User: The target is the DUF2802 domain-containing protein from Pseudomonas.

Target sequence: VCMGEALQDLGKQLAPLPDRVARLEQRDPTTLSFSQAARLVGLGASAEDLTQACGLSQAEAELVARLHEAKGK

Starting binder sequence: SPGGPVSPAEVIAMIQPIVDDMIDDIFDVKKEVREAAEEEGEEDEEEIAEAIRERAQPVLAKYHRKVSKKIGNPKKRRMAKRILNNALDILLN

Modelled complex:
Amino acid sequence: VCMGEALQDLGKQLAPLPDRVARLEQRDPTTLSFSQAARLVGLGASAEDLTQACGLSQAEAELVARLHEAKGK
Amino acid sequence: SPGGPVSPAEVIAMIQPIVDDMIDDIFDVKKEVREAAEEEGEEDEEEIAEAIRERAQPVLAKYHRKVSKKIGNPKKRRMAKRILNNALDILLN
């Protein structure tokens, strides 16, 4: 009985997550571009790769690469 | 709008020293939180990351204020603050 209530509560907490994730992914194209670019830098992408894959300006791509490098400290 | 679309390259150039200072401050936050965690025997990485995120918020607010003082054009100022927010997200995640 207590276990059944906990599972039901967890299901209720999880139910809105797919919609919330979808709204976040559509919220700000600049935020999504920086986040995607940072993931690609972690996979070895260069600043030039970021301009082509993520639609960033060269200046933005260079900034993302610097920030990714800095966070490793 | 006056002057047309806002250039990300121009805004990044305007705020580069602010970004550099923010990077340094965030590094100090990470160091301070991790030293405190080591002294307390805290090994939960998610708790450490949350403490860093909490301590980083006043740092971000400080640099938002510096942007507001430096940049008068509202569109450039909004872009600059968005760049700082995104930069912090990269530094913390």

Expert: All structures and binding effects discussed here are predicted by computation rather than measured in a laboratory.

User: What happens with L to A at position 91 of the binder?

Expert: The variant is predicted to bind far worse. L91, on the binder's third helix, rests against target residues L67, A70 and K71, whereas alanine only grazes K71. Elsewhere, the binder's F27 loses its contact with the target's K73. A methyl group probably cannot fill the space that leucine occupies on this largely nonpolar patch. The starting sequence remains the working design.

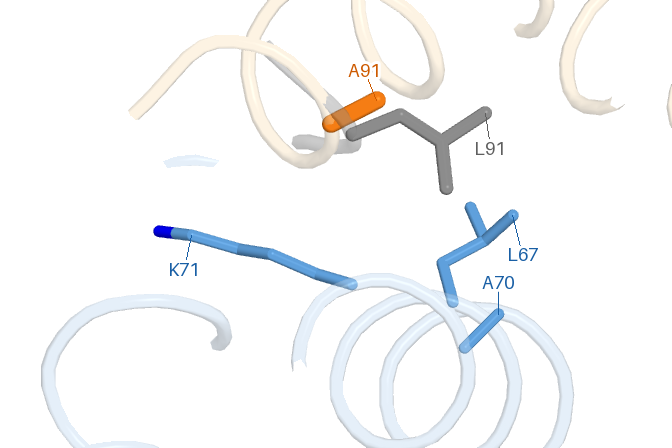
L to A at position 91 beside target residues L67, A70 and K71, with the old side chain in gray, the new one in orange and the target's residues in blue. The close-ups each come from a single predicted structure, whose polar contacts are dashed; only those that persist from model to model count as bonds in the text.

User: What about F to G at position 27?

Expert: This mutation is predicted to improve binding. F27, on the binder's first helix, lies against K73, the last residue of the target, and glycine makes no lasting contact. Losing a contact does not explain a gain. Chain ends are often mobile, so the ring may be getting little from that lysine, but this is an inference. The variant becomes the working design.

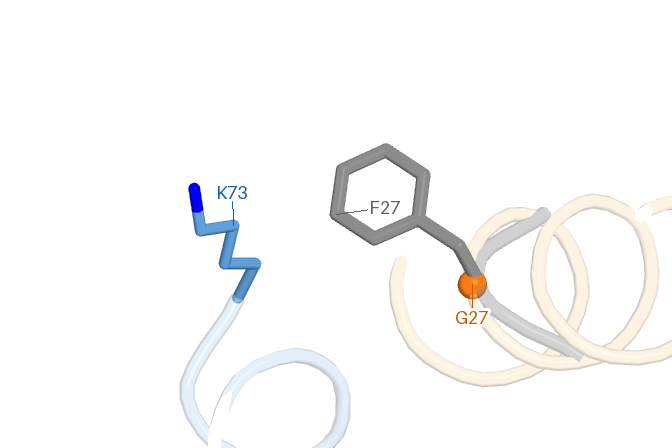
F to G at position 27, shown with the target's K73.

User: And L to F at position 91?

Expert: The modelled interaction gets much weaker. Phenylalanine still lies against the target's A70 and K71, but it loses the contact that leucine makes with L67. Alanine loses that contact too, which suggests that fit matters here as well as hydrophobicity: a flat, rigid ring does not seem to settle where the branched leucine does. L91 stays.

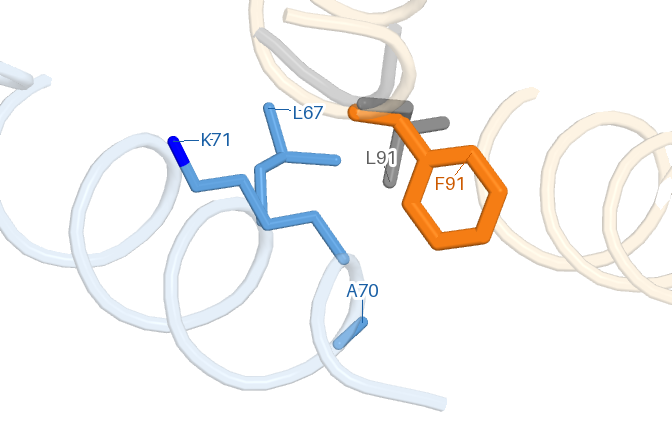
L to F at position 91, with target residues L67, A70 and K71.

User: How does A to I at position 9 fare together with L to K at position 91?

Expert: The pair is predicted to be severely damaging. In the working design, the binder's A9 on the first helix just brushes the target's A59, while L91 covers the target's L67, A70 and K71. The variant has no reliable bound arrangement, so its new contacts cannot be described. Lysine is a plausible culprit, since it brings a positive charge to a nonpolar patch beside another lysine, but the isoleucine could also contribute. Neither is kept.

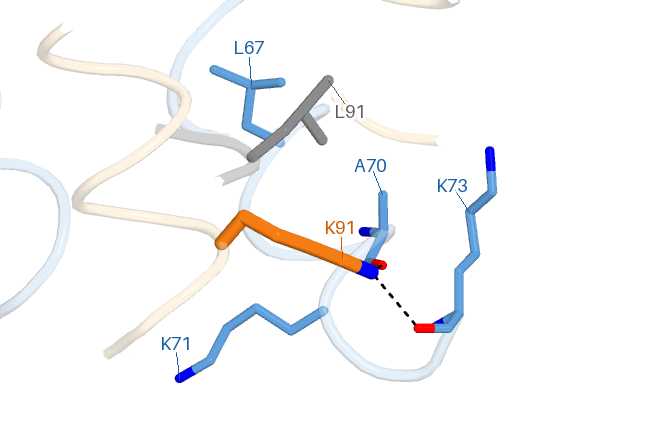
L to K at position 91, with target residues L67, A70, K71 and K73.

User: What comes of V to I at position 19 with N to G at position 86?

Expert: Together they are predicted to be advantageous. On the first helix, V19 only skims the target's L63 and L67, whereas the longer isoleucine sits firmly against L63. On the third helix, N86 hydrogen-bonds to the target's T31 and lies against T31 and F34, while glycine hardly reaches either. The gain could come from better nonpolar packing at 19, from removing a polar amide next to the target's aromatic ring, or from both. The two mutations enter the working design together.

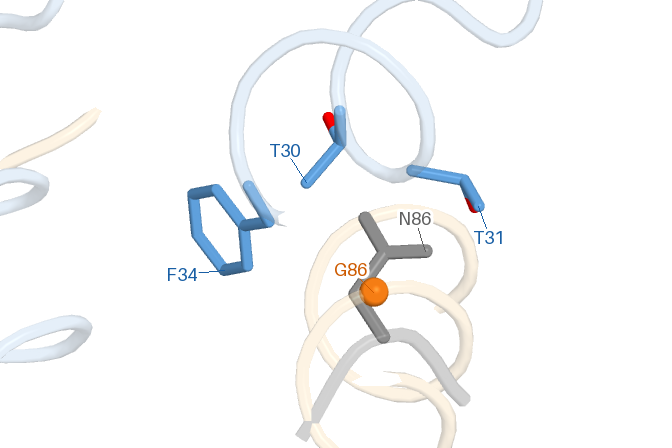
N to G at position 86, with target residues T30, T31 and F34.

User: What about P to S at position 8 with Q to A at position 16?

Expert: These are predicted to be tolerated, with no real change in binding. P8, near the start of the first helix, rests on the target's E60. Serine keeps that contact and adds a hydrogen bond to the target's S57. Further along the helix, Q16 has only a glancing contact with the target's R66, and alanine has no steady one. These small changes bring no net benefit, so the working design stays as it is.

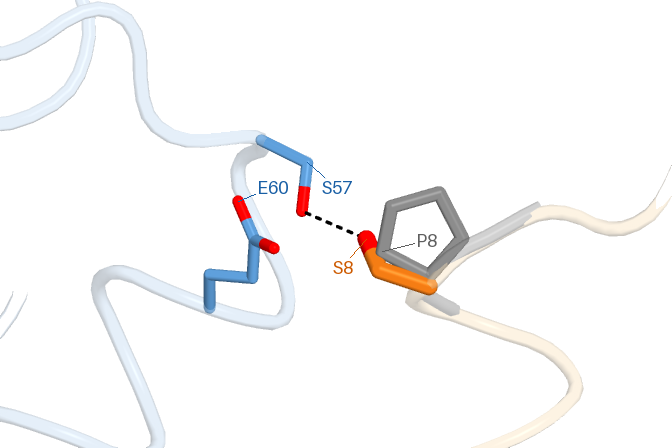
P to S at position 8, with target residues S57 and E60.

User: What does G to R at position 86 do?

Expert: It is predicted to impair binding. Where glycine scarcely meets the target's T31 and F34, arginine presses against both, hydrogen-bonds to T31 and forms a salt bridge with the target's D28. The added contacts alone would suggest the opposite result. One possibility is that confining a long, flexible side chain and stripping water from its charge costs more than those bonds return. The arginine is not adopted.

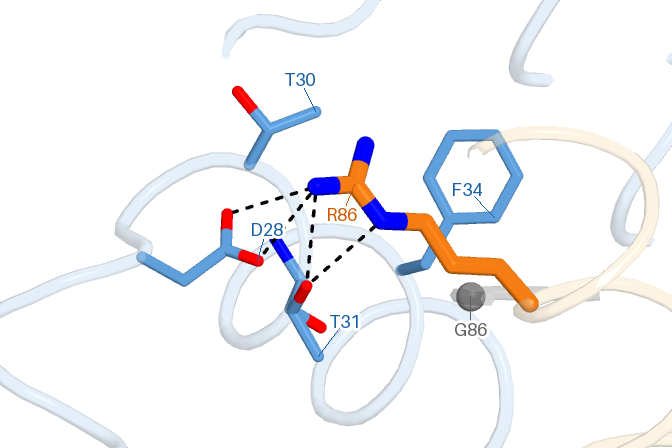
G to R at position 86, with target residues D28, T30, T31 and F34.

User: And I to S at position 90?

Expert: The variant is predicted to bind much worse. From the third helix, I90 reaches into a hydrophobic cluster formed by the target's F34, A38, V64 and L67. Serine retains only the contact with L67, and the binder's neighboring L91 loses its hold on the target's K71. A salt bridge appears between the binder's R82 and the target's D28, but it does not make up the loss. A small hydroxyl-bearing side chain probably leaves the cluster poorly filled, so I90 stays.

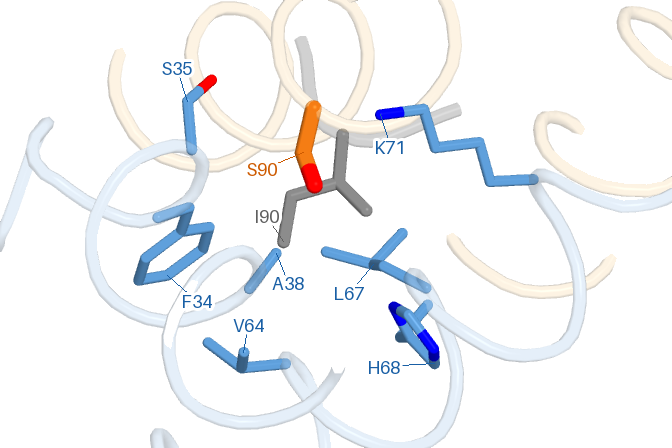
I to S at position 90, with target residues F34, S35, A38, V64, L67, H68 and K71.

User: How about G to A at position 86?

Expert: The modelled interaction gets stronger. Glycine makes only faint contact with the target's T31 and F34, while alanine nestles against T30, T31 and F34. Its methyl group seems to fill the space without the bulk or charge of arginine. Alanine also favors a helix more than glycine does, which may steady this part of the binder. A86 joins G27 and I19 in the working design.

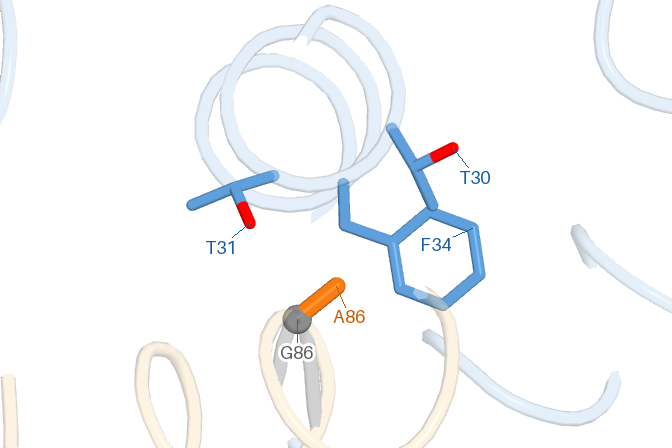
G to A at position 86, with the old binder laid onto the new pose and target residues T30, T31 and F34.

User: What happens with D to T at position 89?

Expert: Predicted binding stays about the same. D89, on the third helix, forms a salt bridge with the target's R27 and lies against its T31. Threonine gives up the salt bridge but keeps the contact with T31. R27 is in a loop, and charge pairs open to water often contribute little, which may be why the loss is tolerated. With nothing gained, the working design keeps D89.

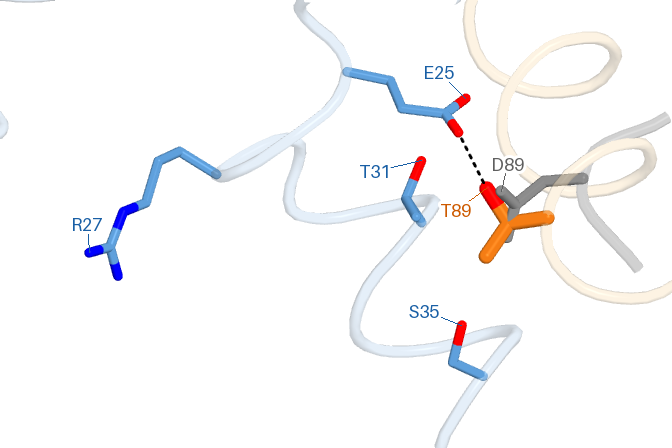
D to T at position 89, with target residues E25, R27, T31 and S35.

User: And N to H at position 73 along with D to T at position 89?

Expert: This combination is predicted to be tolerated. The binder's position 73 lies in a loop and has no steady contact with the target as either asparagine or histidine. T89 again stays on the target's T31 without the salt bridge to R27. The result resembles that of T89 alone, so the histidine appears to add nothing, and neither mutation is carried forward.

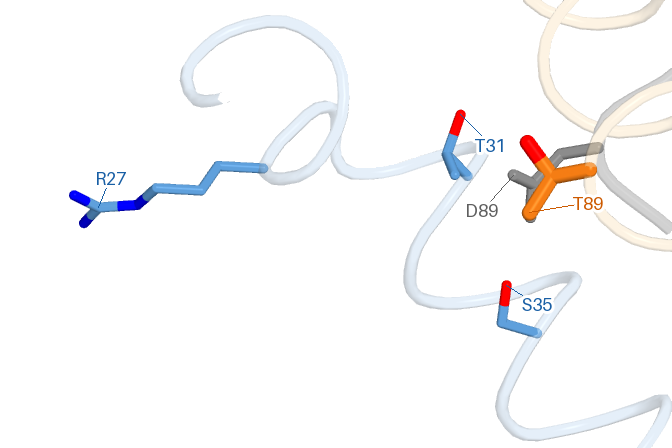
D to T at position 89, with target residues R27, T31 and S35.

User: What if R to E at position 78 accompanies D to T at position 89?

Expert: The modelled interaction gets neither stronger nor weaker. Position 78 is on the third helix, but neither arginine nor glutamate there engages the target, which probably explains why even a charge reversal passes unnoticed. Threonine at 89 once more loses the target's R27 and keeps T31. The working design is unchanged.

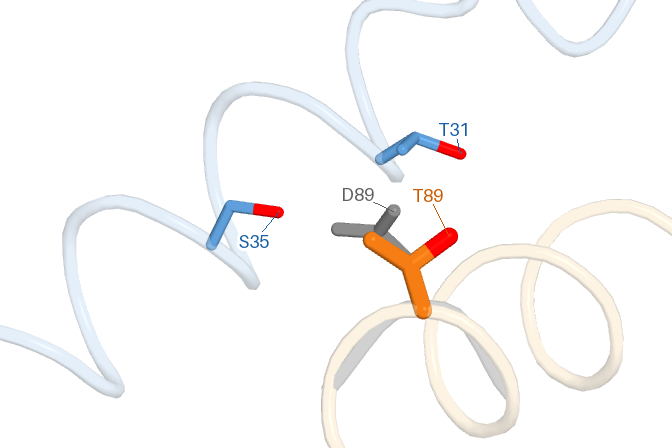
D to T at position 89, with the old binder laid onto the new pose and target residues T31 and S35.

User: What about P to Q at position 8?

Expert: This mutation is predicted to be damaging. Glutamine lies against the target's E60 just as proline does, so the contacts do not reveal the cause. Since serine is tolerated here alongside A16, the proline ring itself seems dispensable, and the longer, more flexible glutamine may simply suit the spot less well. P8 is retained.

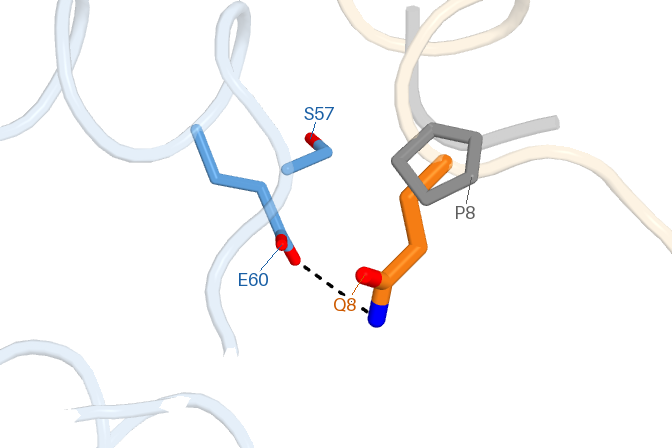
P to Q at position 8, with target residues S57 and E60.

User: And P to S at position 8 on its own?

Expert: The variant is predicted to bind about as well as the working design. Serine preserves proline's contact with the target's E60 and forms hydrogen bonds to both S57 and E60. Those bonds may merely replace ones that the same groups would make with water. A compact side chain appears sufficient here, and serine offers no reason to replace proline.

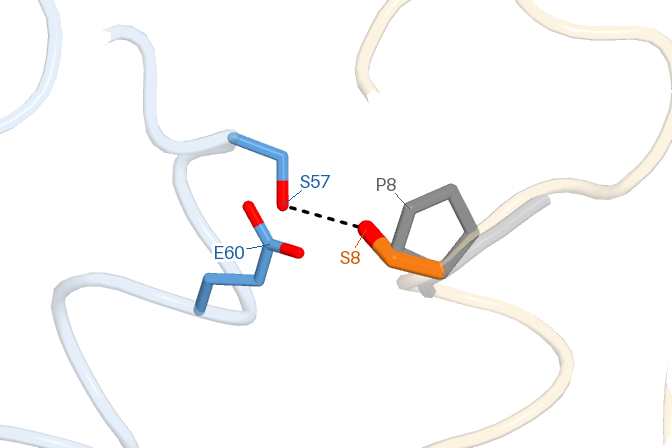
P to S at position 8, shown beside the target's S57 and E60.

User: What does G to N at position 3 do?

Expert: It is predicted to have no appreciable effect on binding. Position 3 is in the loop at the binder's N-terminus, where neither glycine nor asparagine makes a lasting contact with the target. The added amide has no partner across the interface, and G3 stays.

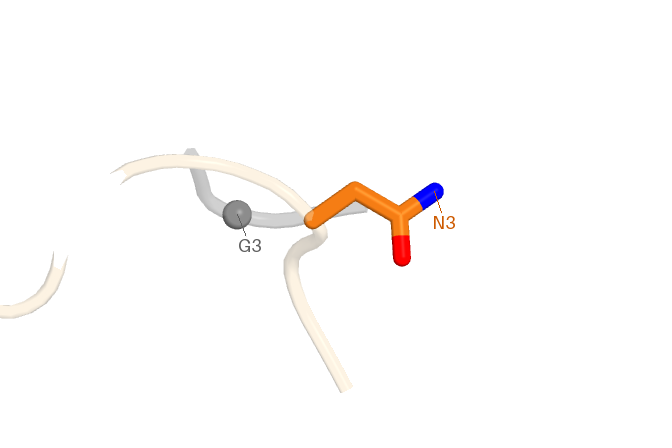
G to N at position 3, with the old binder laid onto the new pose and no target residue close enough to be drawn.

User: How does P to S at position 8 combine with D to T at position 89?

Expert: Together they are predicted to be tolerated, as each is alone. S8 stays against the target's E60 and adds a hydrogen bond to S57, while T89 keeps the target's T31 and loses the salt bridge to R27. The binder's Q16 also picks up a hydrogen bond to the target's R66. This reshuffling of polar contacts yields no net gain, so it is not adopted.

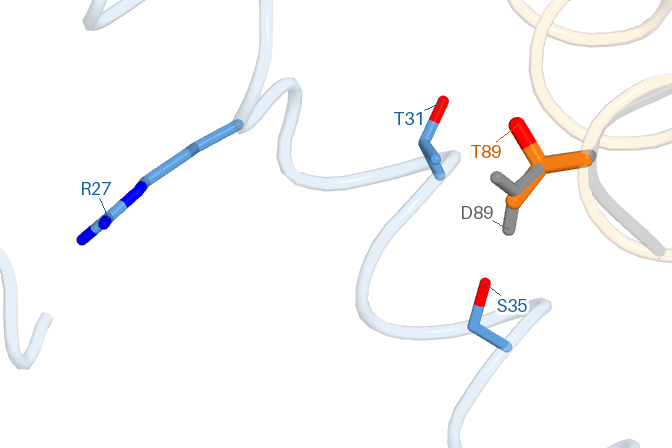
D to T at position 89, shown beside the target's R27, T31 and S35.

User: What about S to D at position 7?

Expert: The modelled interaction is essentially unchanged. Position 7 sits in the loop just before the first helix, and neither residue makes steady contact with the target. Serine and aspartate are both good at capping the start of a helix, so the swap probably disturbs little. S7 remains.

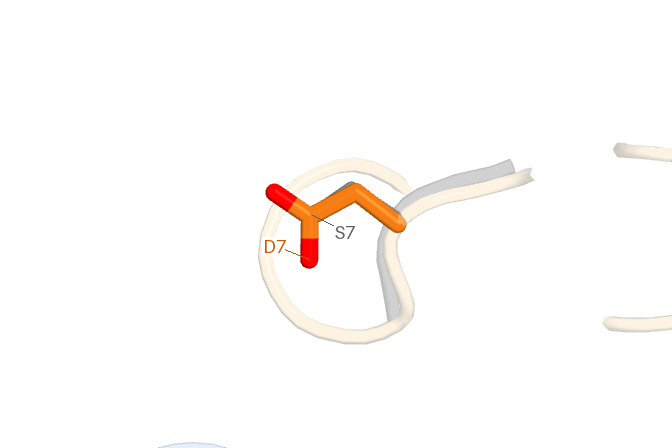
S to D at position 7, with no target residue near enough to be drawn.

User: And E to L at position 46?

Expert: This is predicted to be tolerated, without any advantage. Position 46 is on the binder's second helix and has no persistent contact with the target as glutamate or as leucine. A hydrophobic side chain is unlikely to help unless it has a surface to settle against, and the working design keeps E46.

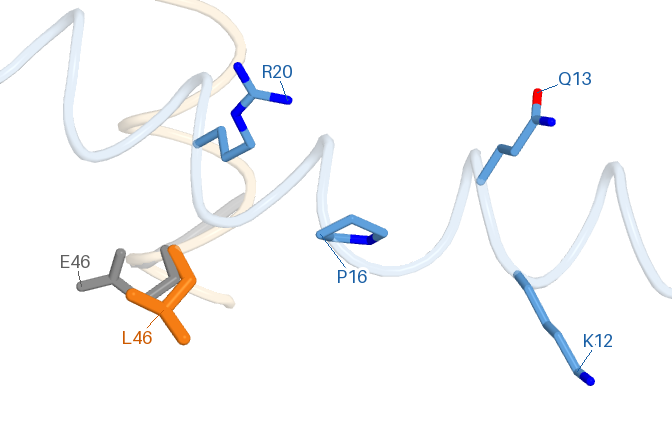
E to L at position 46, with target residues K12, Q13, P16 and R20.

User: Which design comes out best, and what does this target want from a binder?

Expert: The best is the working design carrying F to G at position 27, V to I at position 19 and, by way of glycine, N to A at position 86. It is predicted to bind far better than the starting binder, and its interface is modelled with confidence.

Final sequence: SPGGPVSPAEVIAMIQPIIDDMIDDIGDVKKEVREAAEEEGEEDEEEIAEAIRERAQPVLAKYHRKVSKKIGNPKKRRMAKRILNAALDILLN

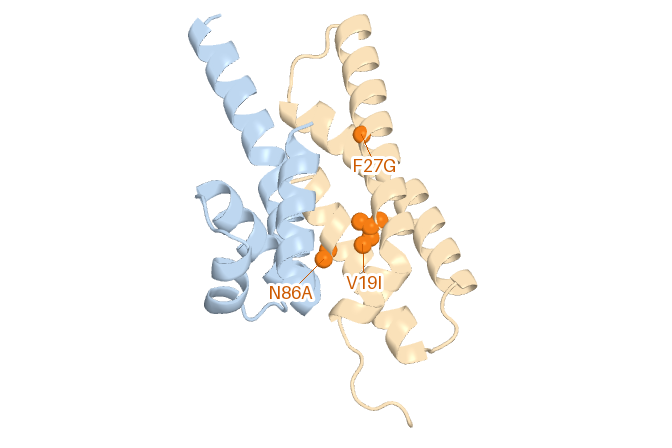
The whole final complex, with the target in pale blue, the binder in pale orange and the side chains that differ from the start as orange spheres.

The predictions favor well-fitted nonpolar side chains on the binder's first and third helices. The clearest needs are branched hydrophobic residues at 90 and 91: I90 fills the target's F34, A38, V64 and L67 cluster, and L91 covers its L67, A70 and K71. At 86, facing the target's T30, T31 and F34, alanine is preferred to glycine, and glycine to arginine. Position 8 suits a compact residue, proline or serine, against the target's E60.

The binder's I12 and I19 meet the target's L63, and its I23 and A87 meet L67. Binder D20 forms a salt bridge with target R66, and binder K30 hydrogen-bonds to the backbone of target K71. Of these binder positions only 19 is varied, and never alone, so their individual importance is uncertain.

The predictions argue against serine at 90, alanine or phenylalanine at 91 (and probably lysine), arginine at 86 and glutamine at 8, and they prefer glycine to phenylalanine at 27. Extra hydrogen bonds and salt bridges bring no reliable predicted gain, the salt bridge from position 89 appears dispensable, and the mutations tried away from the interface make little difference.